# Nanobody mutants against a Flavobacteriaceae antibiotic biosynthesis monooxygenase

The target is an antibiotic biosynthesis monooxygenase from Flavobacteriaceae.

Target sequence: MHAIIYKFNVIEDHENDFEIAWEKLTKAFMTYSGGLGSRLHKDSEGNYIAYAQWPDRETWKKAGSKLPENTKKWVKAMKDSSDGTEILHQMDVMNDLLIIK

Starting nanobody, numbered sequentially: EVQLVESGGGVVQPGGSLRLSCAASGFTFRSYYMHWVRQAPGKGPEWVSSISQAPNVILYADSVKGRFTISRDNSKNTLYLQMNSLRPEDTALYYCARTRFFFADDPRYGWDFDYSSQGTLVTVSS

This is the structural model for those sequences.
Amino acid sequence: MHAIIYKFNVIEDHENDFEIAWEKLTKAFMTYSGGLGSRLHKDSEGNYIAYAQWPDRETWKKAGSKLPENTKKWVKAMKDSSDGTEILHQMDVMNDLLIIK
Amino acid sequence: EVQLVESGGGVVQPGGSLRLSCAASGFTFRSYYMHWVRQAPGKGPEWVSSISQAPNVILYADSVKGRFTISRDNSKNTLYLQMNSLRPEDTALYYCARTRFFFADDPRYGWDFDYSSQGTLVTVSS
């Protein structure tokens, strides 16, 4: 499994719009592109950090091309509520001991 | 004013090499993801490669992997594409593009380039 850590620079007072768009887009990746889910976090400095999990790097690399046209509104919503993204880490999952509820 | 200006295109024989440059001005280059895109005659745009800000993420289309190398020099505000082992199917107009946002994968999907250059022609022929 392949995992990615994202940082989002969310625009002040646009947090709710960002969170909605992130959720909708993440669900679309799971439904259409083979995504294995993601967790959105807020760190002690207020930054938005996401952990995203994929079967492999090739699946992640091709994920956007598999999304239907009607998801473009959520991409636009994320762009309107944030000032860029950073990929902090690309990782291989070595051992998974998370509890799934 | 945002500007992206390419150079280094031309005519080359199969198996040859070219190095493309994309000089940026009018924006904070180091804050943007940068991309190379090509468009062959009579075809739609084809994503070639992307590079992150640091850079710590580099991606290639399968068709160019192992032959092309993307790089950037943030002190010179310049993006590069080293193209080796060129093939006739690499013949295209090559242009560079920028984005603030790169969530996953092919930048042509939904991530709309903020700005794209006019392009430089690469012709690979005997």
């Amino acid at each position: 499994m392949h995992a990615i850590i994202y940082k989002f620079n969310v625009i002040e007072d646009h947090e709710n719009d960002f969170e909605i768009a992130w959720e909708k887009l993440t669900k679309a990746f799971m439904t259409y592109s083979g995504g294995l889910g993601s967790r959105l976090h807020k760190d002690s400095e207020g930054n938005y950090i996401a952990y995203a999990q994929w079967p492999d790097r090739e699946t992640w690399k091709k994920a956007g091309s598999k999304l239907p046209e009607n998801t473009k509104k959520w991409v636009k919503a994320m762009k309107d509520s944030s000032d860029g993204t950073e990929i902090l880490h690309q990782m291989d999952v070595m051992n998974d001991l998370l509890i799934i509820k | 004013e945002v500007q992206l200006v390419e150079s280094g295109g031309g005519v080359v024989q199969p198996g040859g090499s070219l190095r493309l440059s994309c000089a940026a001005s009018g924006f904070t280059f180091r804050s943007y993801y940068m991309h190379w895109v090509r468009q062959a005659p009579g075809k739609g745009p084809e994503w070639v490669s992307s590079i992150s800000q640091a850079p710590n993420v580099i991606l290639y289309a399968d068709s160019v992997k192992g032959r092309f190398t993307i790089s950037r020099d943030n002190s010179k505000n310049t993006l590069y594409l080293q193209m080796n082992s060129l093939r006739p199917e690499d013949t295209a107009l090559y242009y560079c593009a920028r984005t603030r946002f790169f969530f996953a994968d092919d930048p042509r999907y939904g991530w709309d380039f903020d700005y794209s250059s006019q392009g430089t022609l690469v012709t690979v022929s005997s």

All structures and effects on binding described here are computed predictions, not laboratory measurements.

## D105Y

Binder Asp105 lies against target Lys61 and Lys62. With tyrosine there, the mutant ranks about level with the starting design, which stays in place. The ring reaches target Leu25, Phe29 and Leu67, but binder Phe103 loses target Met78, and binder Tyr109 loses target Gly64 and Leu67. Gains and losses may cancel.

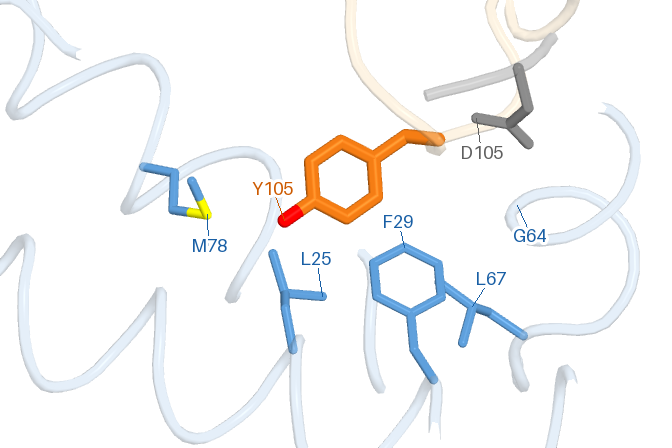
D105Y near target Leu25, Phe29 and Leu67, with the old binder overlaid on the new pose: old side chain gray, new one orange, target residues blue. The close-ups each come from a single predicted structure, whose polar contacts are dashed; a bond that most other predictions lack is treated as absent in the text.

## F103E

The ring of binder Phe103 touches target Phe8 and Met78, and its backbone hydrogen-bonds to target Tyr6. Glutamate leaves the ranking essentially unchanged and is not kept. Its salt bridge to target Lys79 perhaps offsets the lost contacts.

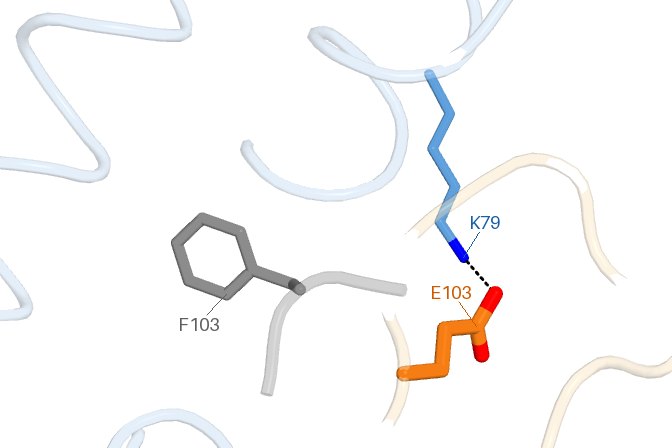
F103E beside target Lys79, with the old binder overlaid on the new pose.

## I58P/D105E

Binder Ile58 grazes target Arg57, while Asp105 rests on target Lys61 and Lys62. This mutant ranks far lower than the start and cannot be placed reliably. Proline may disrupt the binder's strand, though its effect cannot be separated from the glutamate's.

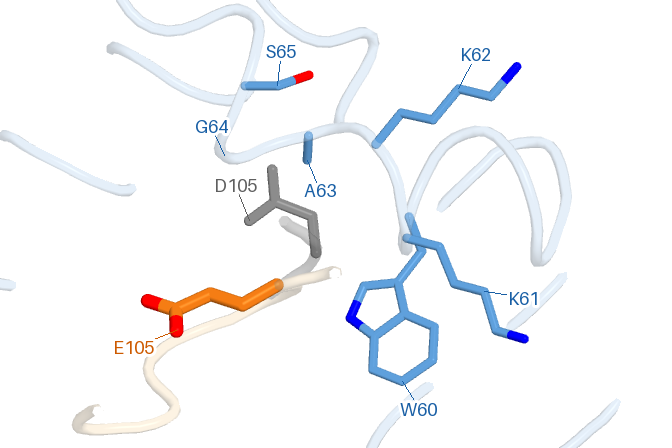
D105E with target residues Trp60 through Ser65.

## F102S

Binder Phe102 contacts target Ile87 and hydrogen-bonds through its backbone to target Thr85. Serine ranks far lower, leaving the start as the best design so far. No dependable binding mode emerges, which suggests that a small polar side chain gives too little hydrophobic support here.

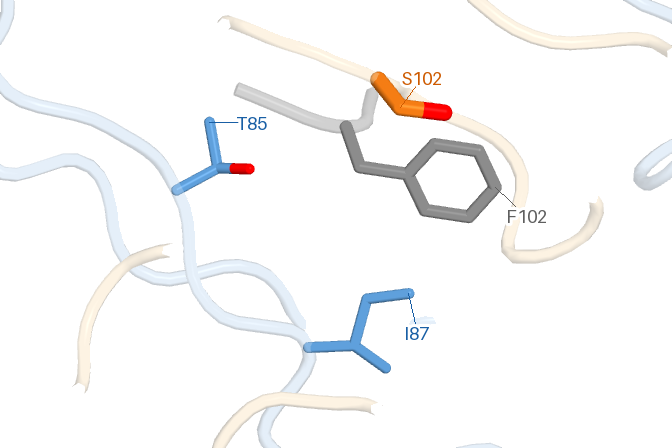
F102S with target Thr85 and Ile87.

## L59I/D105G

Binder Leu59 sits on target Trp60, and Asp105 on target Lys61 and Lys62. The double mutant ranks far higher and becomes the best design so far. Ile59 touches both Trp60 and Lys61 of the target, Gly105 only brushes them, and binder Ala104 gains target Phe29. Glycine may let the loop settle more closely, but either mutation could be responsible.

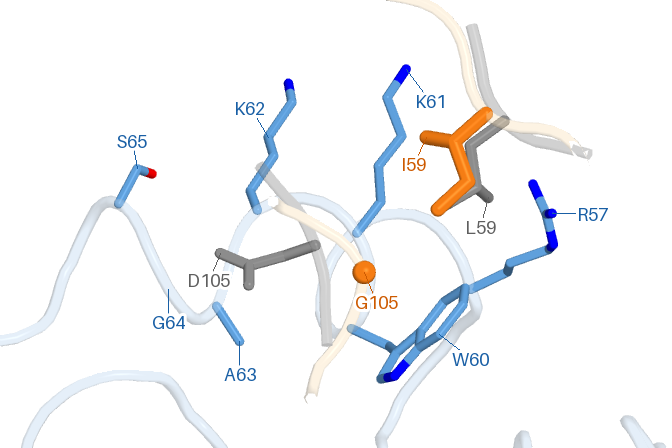
L59I/D105G with target Arg57 and Trp60 through Ser65.

## F102L

In this background, binder Phe102 keeps only its backbone hydrogen bond to target Thr85. Leucine ranks higher and is carried forward. That bond persists, while Thr85 gains a hydrogen bond from binder Tyr33 and packing from binder Phe103. A smaller but still hydrophobic residue probably lets its neighbours fit better.

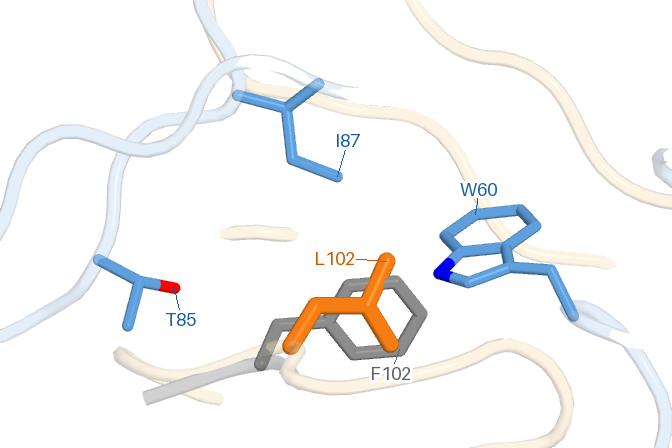
F102L with target Trp60, Thr85 and Ile87.

## D106P

Binder Asp106 shares a main-chain hydrogen bond with target Lys61. The proline mutant ranks higher, making it the best design so far. Pro106 trades that bond for packing against Lys61, binder Arg100 closes onto target Asp83 and Gly84, and binder Ala104 reaches target Trp54. Proline plausibly stiffens the loop in a suitable shape.

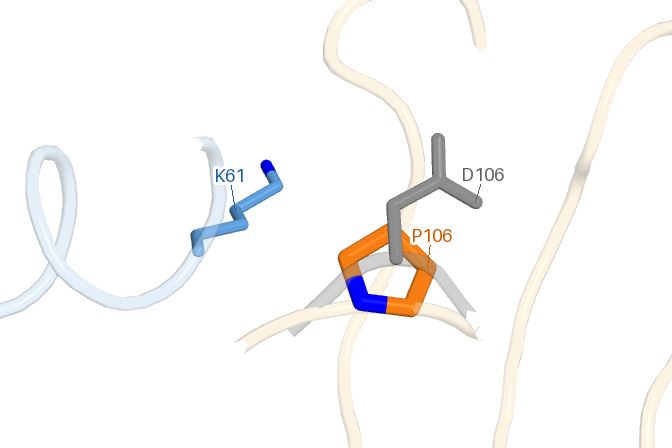
D106P beside target Lys61.

## V57W

Binder Val57 nestles against target Ile87 and Gln90. Tryptophan ranks far lower and is dropped. It retains both contacts and adds target Trp60, so the contacts do not explain the fall; the indole may simply be too bulky.

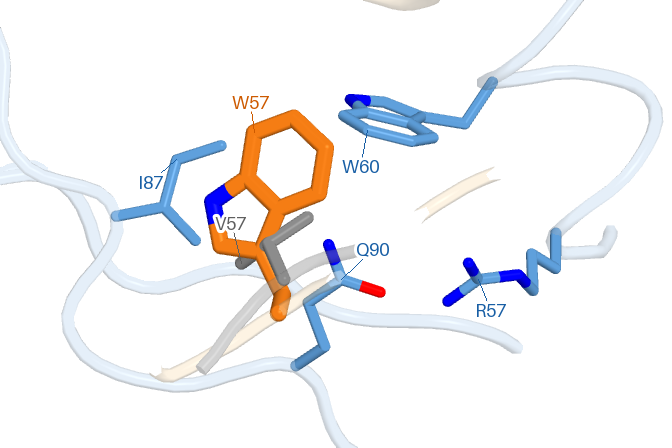
V57W with target Arg57, Trp60, Ile87 and Gln90.

## Q53R

Binder Gln53 hydrogen-bonds to the backbone of target Thr85. With arginine, the design ranks far lower. The bond survives, but binder Tyr33 loses its bond to the Thr85 side chain, and packing on target Gly84 and Val75 is reduced. The longer, charged residue seems to unsettle the surrounding fit.

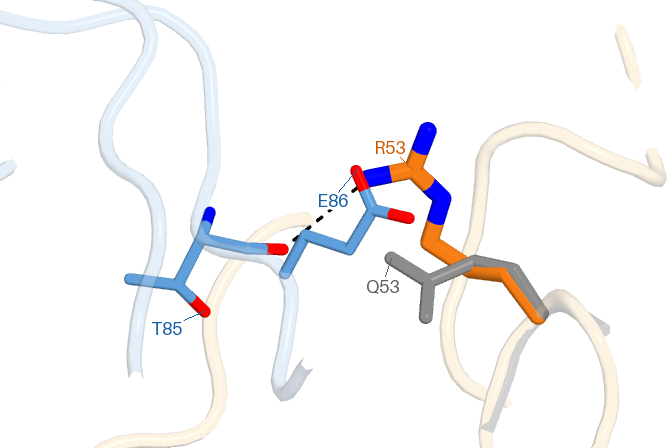
Q53R beside target Thr85 and Glu86.

## L102T/R108L

Binder Leu102 now touches target Trp60 as well as bonding to Thr85, whereas binder Arg108 merely skims target Gly64, Ser65 and Leu67. The pair ranks far lower than the best design so far. Thr102 keeps the backbone bond but loses Trp60, Leu108 makes almost no contact, and binder Tyr33 lets go of target Thr85. The serine result points toward polarity at 102, although R108L may contribute.

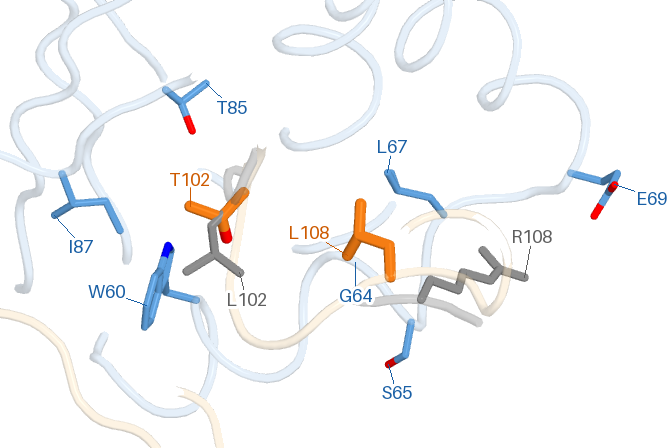
L102T/R108L with target Trp60, Gly64, Ser65, Leu67 and Thr85.

## A104Y/W111Y

Binder Ala104 fits against target Phe29 and Trp54, with a main-chain bond to Gly64. Binder Trp111 spreads across target Leu67, Pro68, Glu69, Thr71, Lys72 and Val75. Replacing both with tyrosine gives a mutant that ranks far lower. Tyr104 exchanges Trp54 for packing on target Ala63 and Gly64, and Tyr111 finds no stable partner. Losing the broad indole surface is a likely cause, though crowding at 104 is also possible.

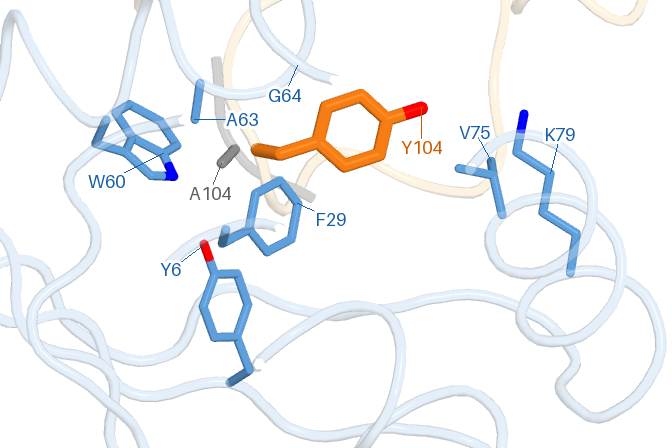
A104Y with target Phe29, Trp60, Ala63 and Gly64.

## Q53Y

Tyrosine replaces binder Gln53, which bonds to the backbone of target Thr85. The mutant ranks lower. Tyr53 preserves the bond and adds contact with target Glu86, yet binder Tyr33 again loses the Thr85 side chain. As with arginine, extra bulk may disturb this polar network.

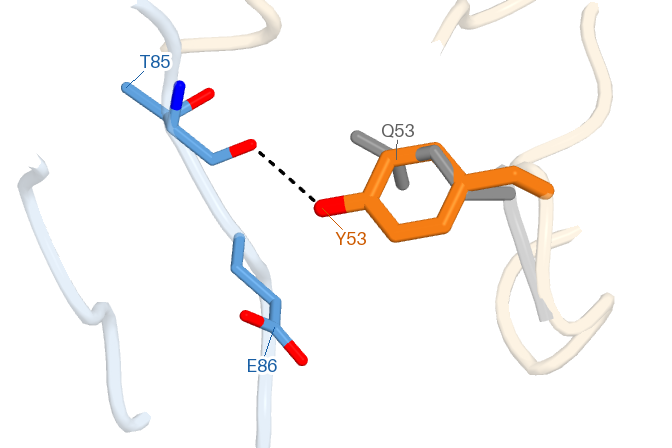
Q53Y beside target Thr85 and Glu86.

## F101S

Binder Phe101 covers target Lys79 and the loop from Ser82 to Thr85. Cutting it back to serine leaves the design ranking lower. Ser101 touches only Thr85, bonding to its backbone, and binder Tyr33 loosens its hold on that residue. The new bond apparently cannot replace the ring's coverage.

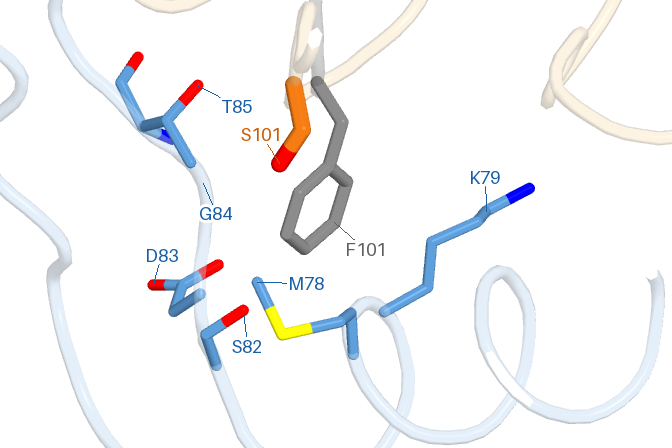
F101S with target Met78, Lys79 and Ser82 through Thr85.

## R100P/A104P

Binder Arg100 forms a salt bridge with target Asp83 and a main-chain bond with target Thr85; binder Ala104 makes a similar bond with target Gly64. The double proline ranks far lower, and its placement is uncertain. Proline removes both backbone NH groups along with the arginine's charge, and any of these losses could matter.

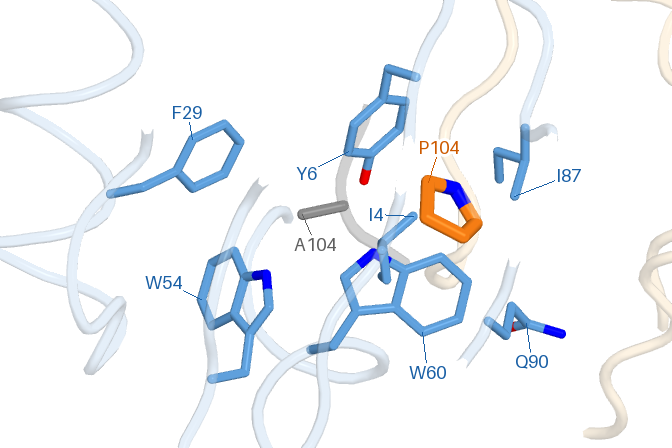
A104P overlaid on the earlier design's pose, with target Tyr6, Phe29, Trp54 and Trp60.

## Q53N/G105W

Binder Gln53 bonds to the backbone of target Thr85, and binder Gly105 to that of target Trp60. Together the mutations rank lower. Trp105 contacts target Trp60, Lys61 and Ile87, but the shorter Asn53 has no lasting partner, and binder Tyr33 releases target Thr85. Damage around Thr85 may outweigh the added packing, though neither mutation is tested alone.

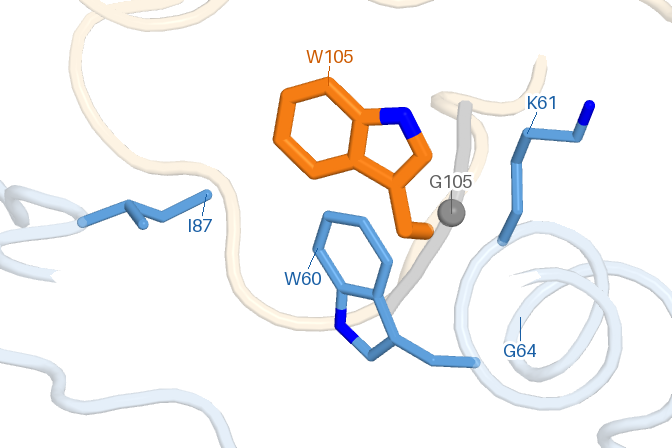
G105W with target Trp60, Lys61, Gly64 and Ile87.

## R100G

Binder Arg100 lies along target Asp83 and Gly84, pairing its charge with the aspartate. Glycine ranks far lower and yields no trustworthy pose. The arginine side chain appears to be an anchor, although added loop flexibility could also hurt.

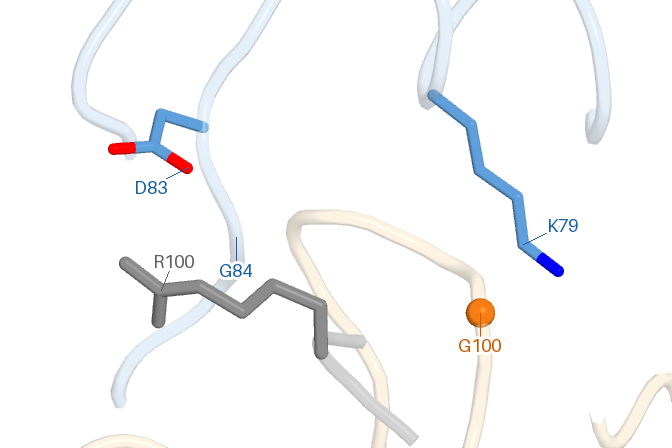
R100G overlaid on the earlier design's pose, with target Lys79, Asp83 and Gly84.

## I58Q/F103Q

Binder Ile58 bonds through its backbone to target Arg57. Binder Phe103 now sits among target Leu25, Phe29, Val75, Met78 and Thr85. With glutamine at both positions, the mutant ranks lower and is set aside. Gln58 keeps its bond, while Gln103 lies against target Tyr6, Phe8 and Phe29, and binder Tyr33 loses target Thr85. This mostly nonpolar pocket may prefer phenylalanine, but glutamate is tolerated in the starting design, and I58Q could share the blame.

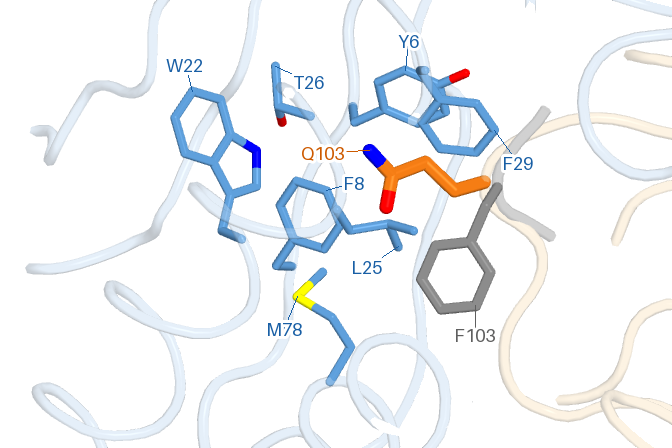
F103Q with target Tyr6, Phe8, Leu25, Phe29 and Met78.

## L59I/F102L/D105G/D106P

The best design overall carries these four mutations. It ranks far higher than the start, and its interface is confidently predicted.

Final sequence: EVQLVESGGGVVQPGGSLRLSCAASGFTFRSYYMHWVRQAPGKGPEWVSSISQAPNVIIYADSVKGRFTISRDNSKNTLYLQMNSLRPEDTALYYCARTRFLFAGPPRYGWDFDYSSQGTLVTVSS

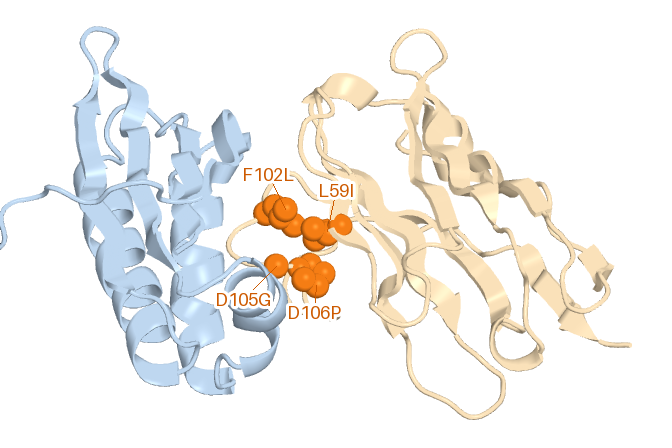
The final complex, with the target pale blue, the binder pale orange and side chains that differ from the start as orange spheres.

## What this target wants from a binder

The predictions favor a firm hold on the target segment from Asp83 to Ile87. Binder Arg100 supplies the salt bridge, Phe101 the aromatic cover, and Tyr33, Gln53 and Asn56 the hydrogen bonds. Many lower-ranking mutants lose the bond between binder Tyr33 and the side chain of target Thr85.

Against the target's helices, the favored design places aromatic Phe103 and Trp111 and a small Ala104, though the evidence for these comes from paired mutations. Binder position 102 does best with leucine and 106 with proline, while Ile59 and Gly105 are favored as a pair.

The models argue against bulkier residues at binder positions 53 and 57, small polar ones at 101 and 102, and removing Arg100. Prolines at 58, 100 and 104 are also suspect. Extra contacts alone do not ensure better predicted binding, especially when the network around target Thr85 gives way.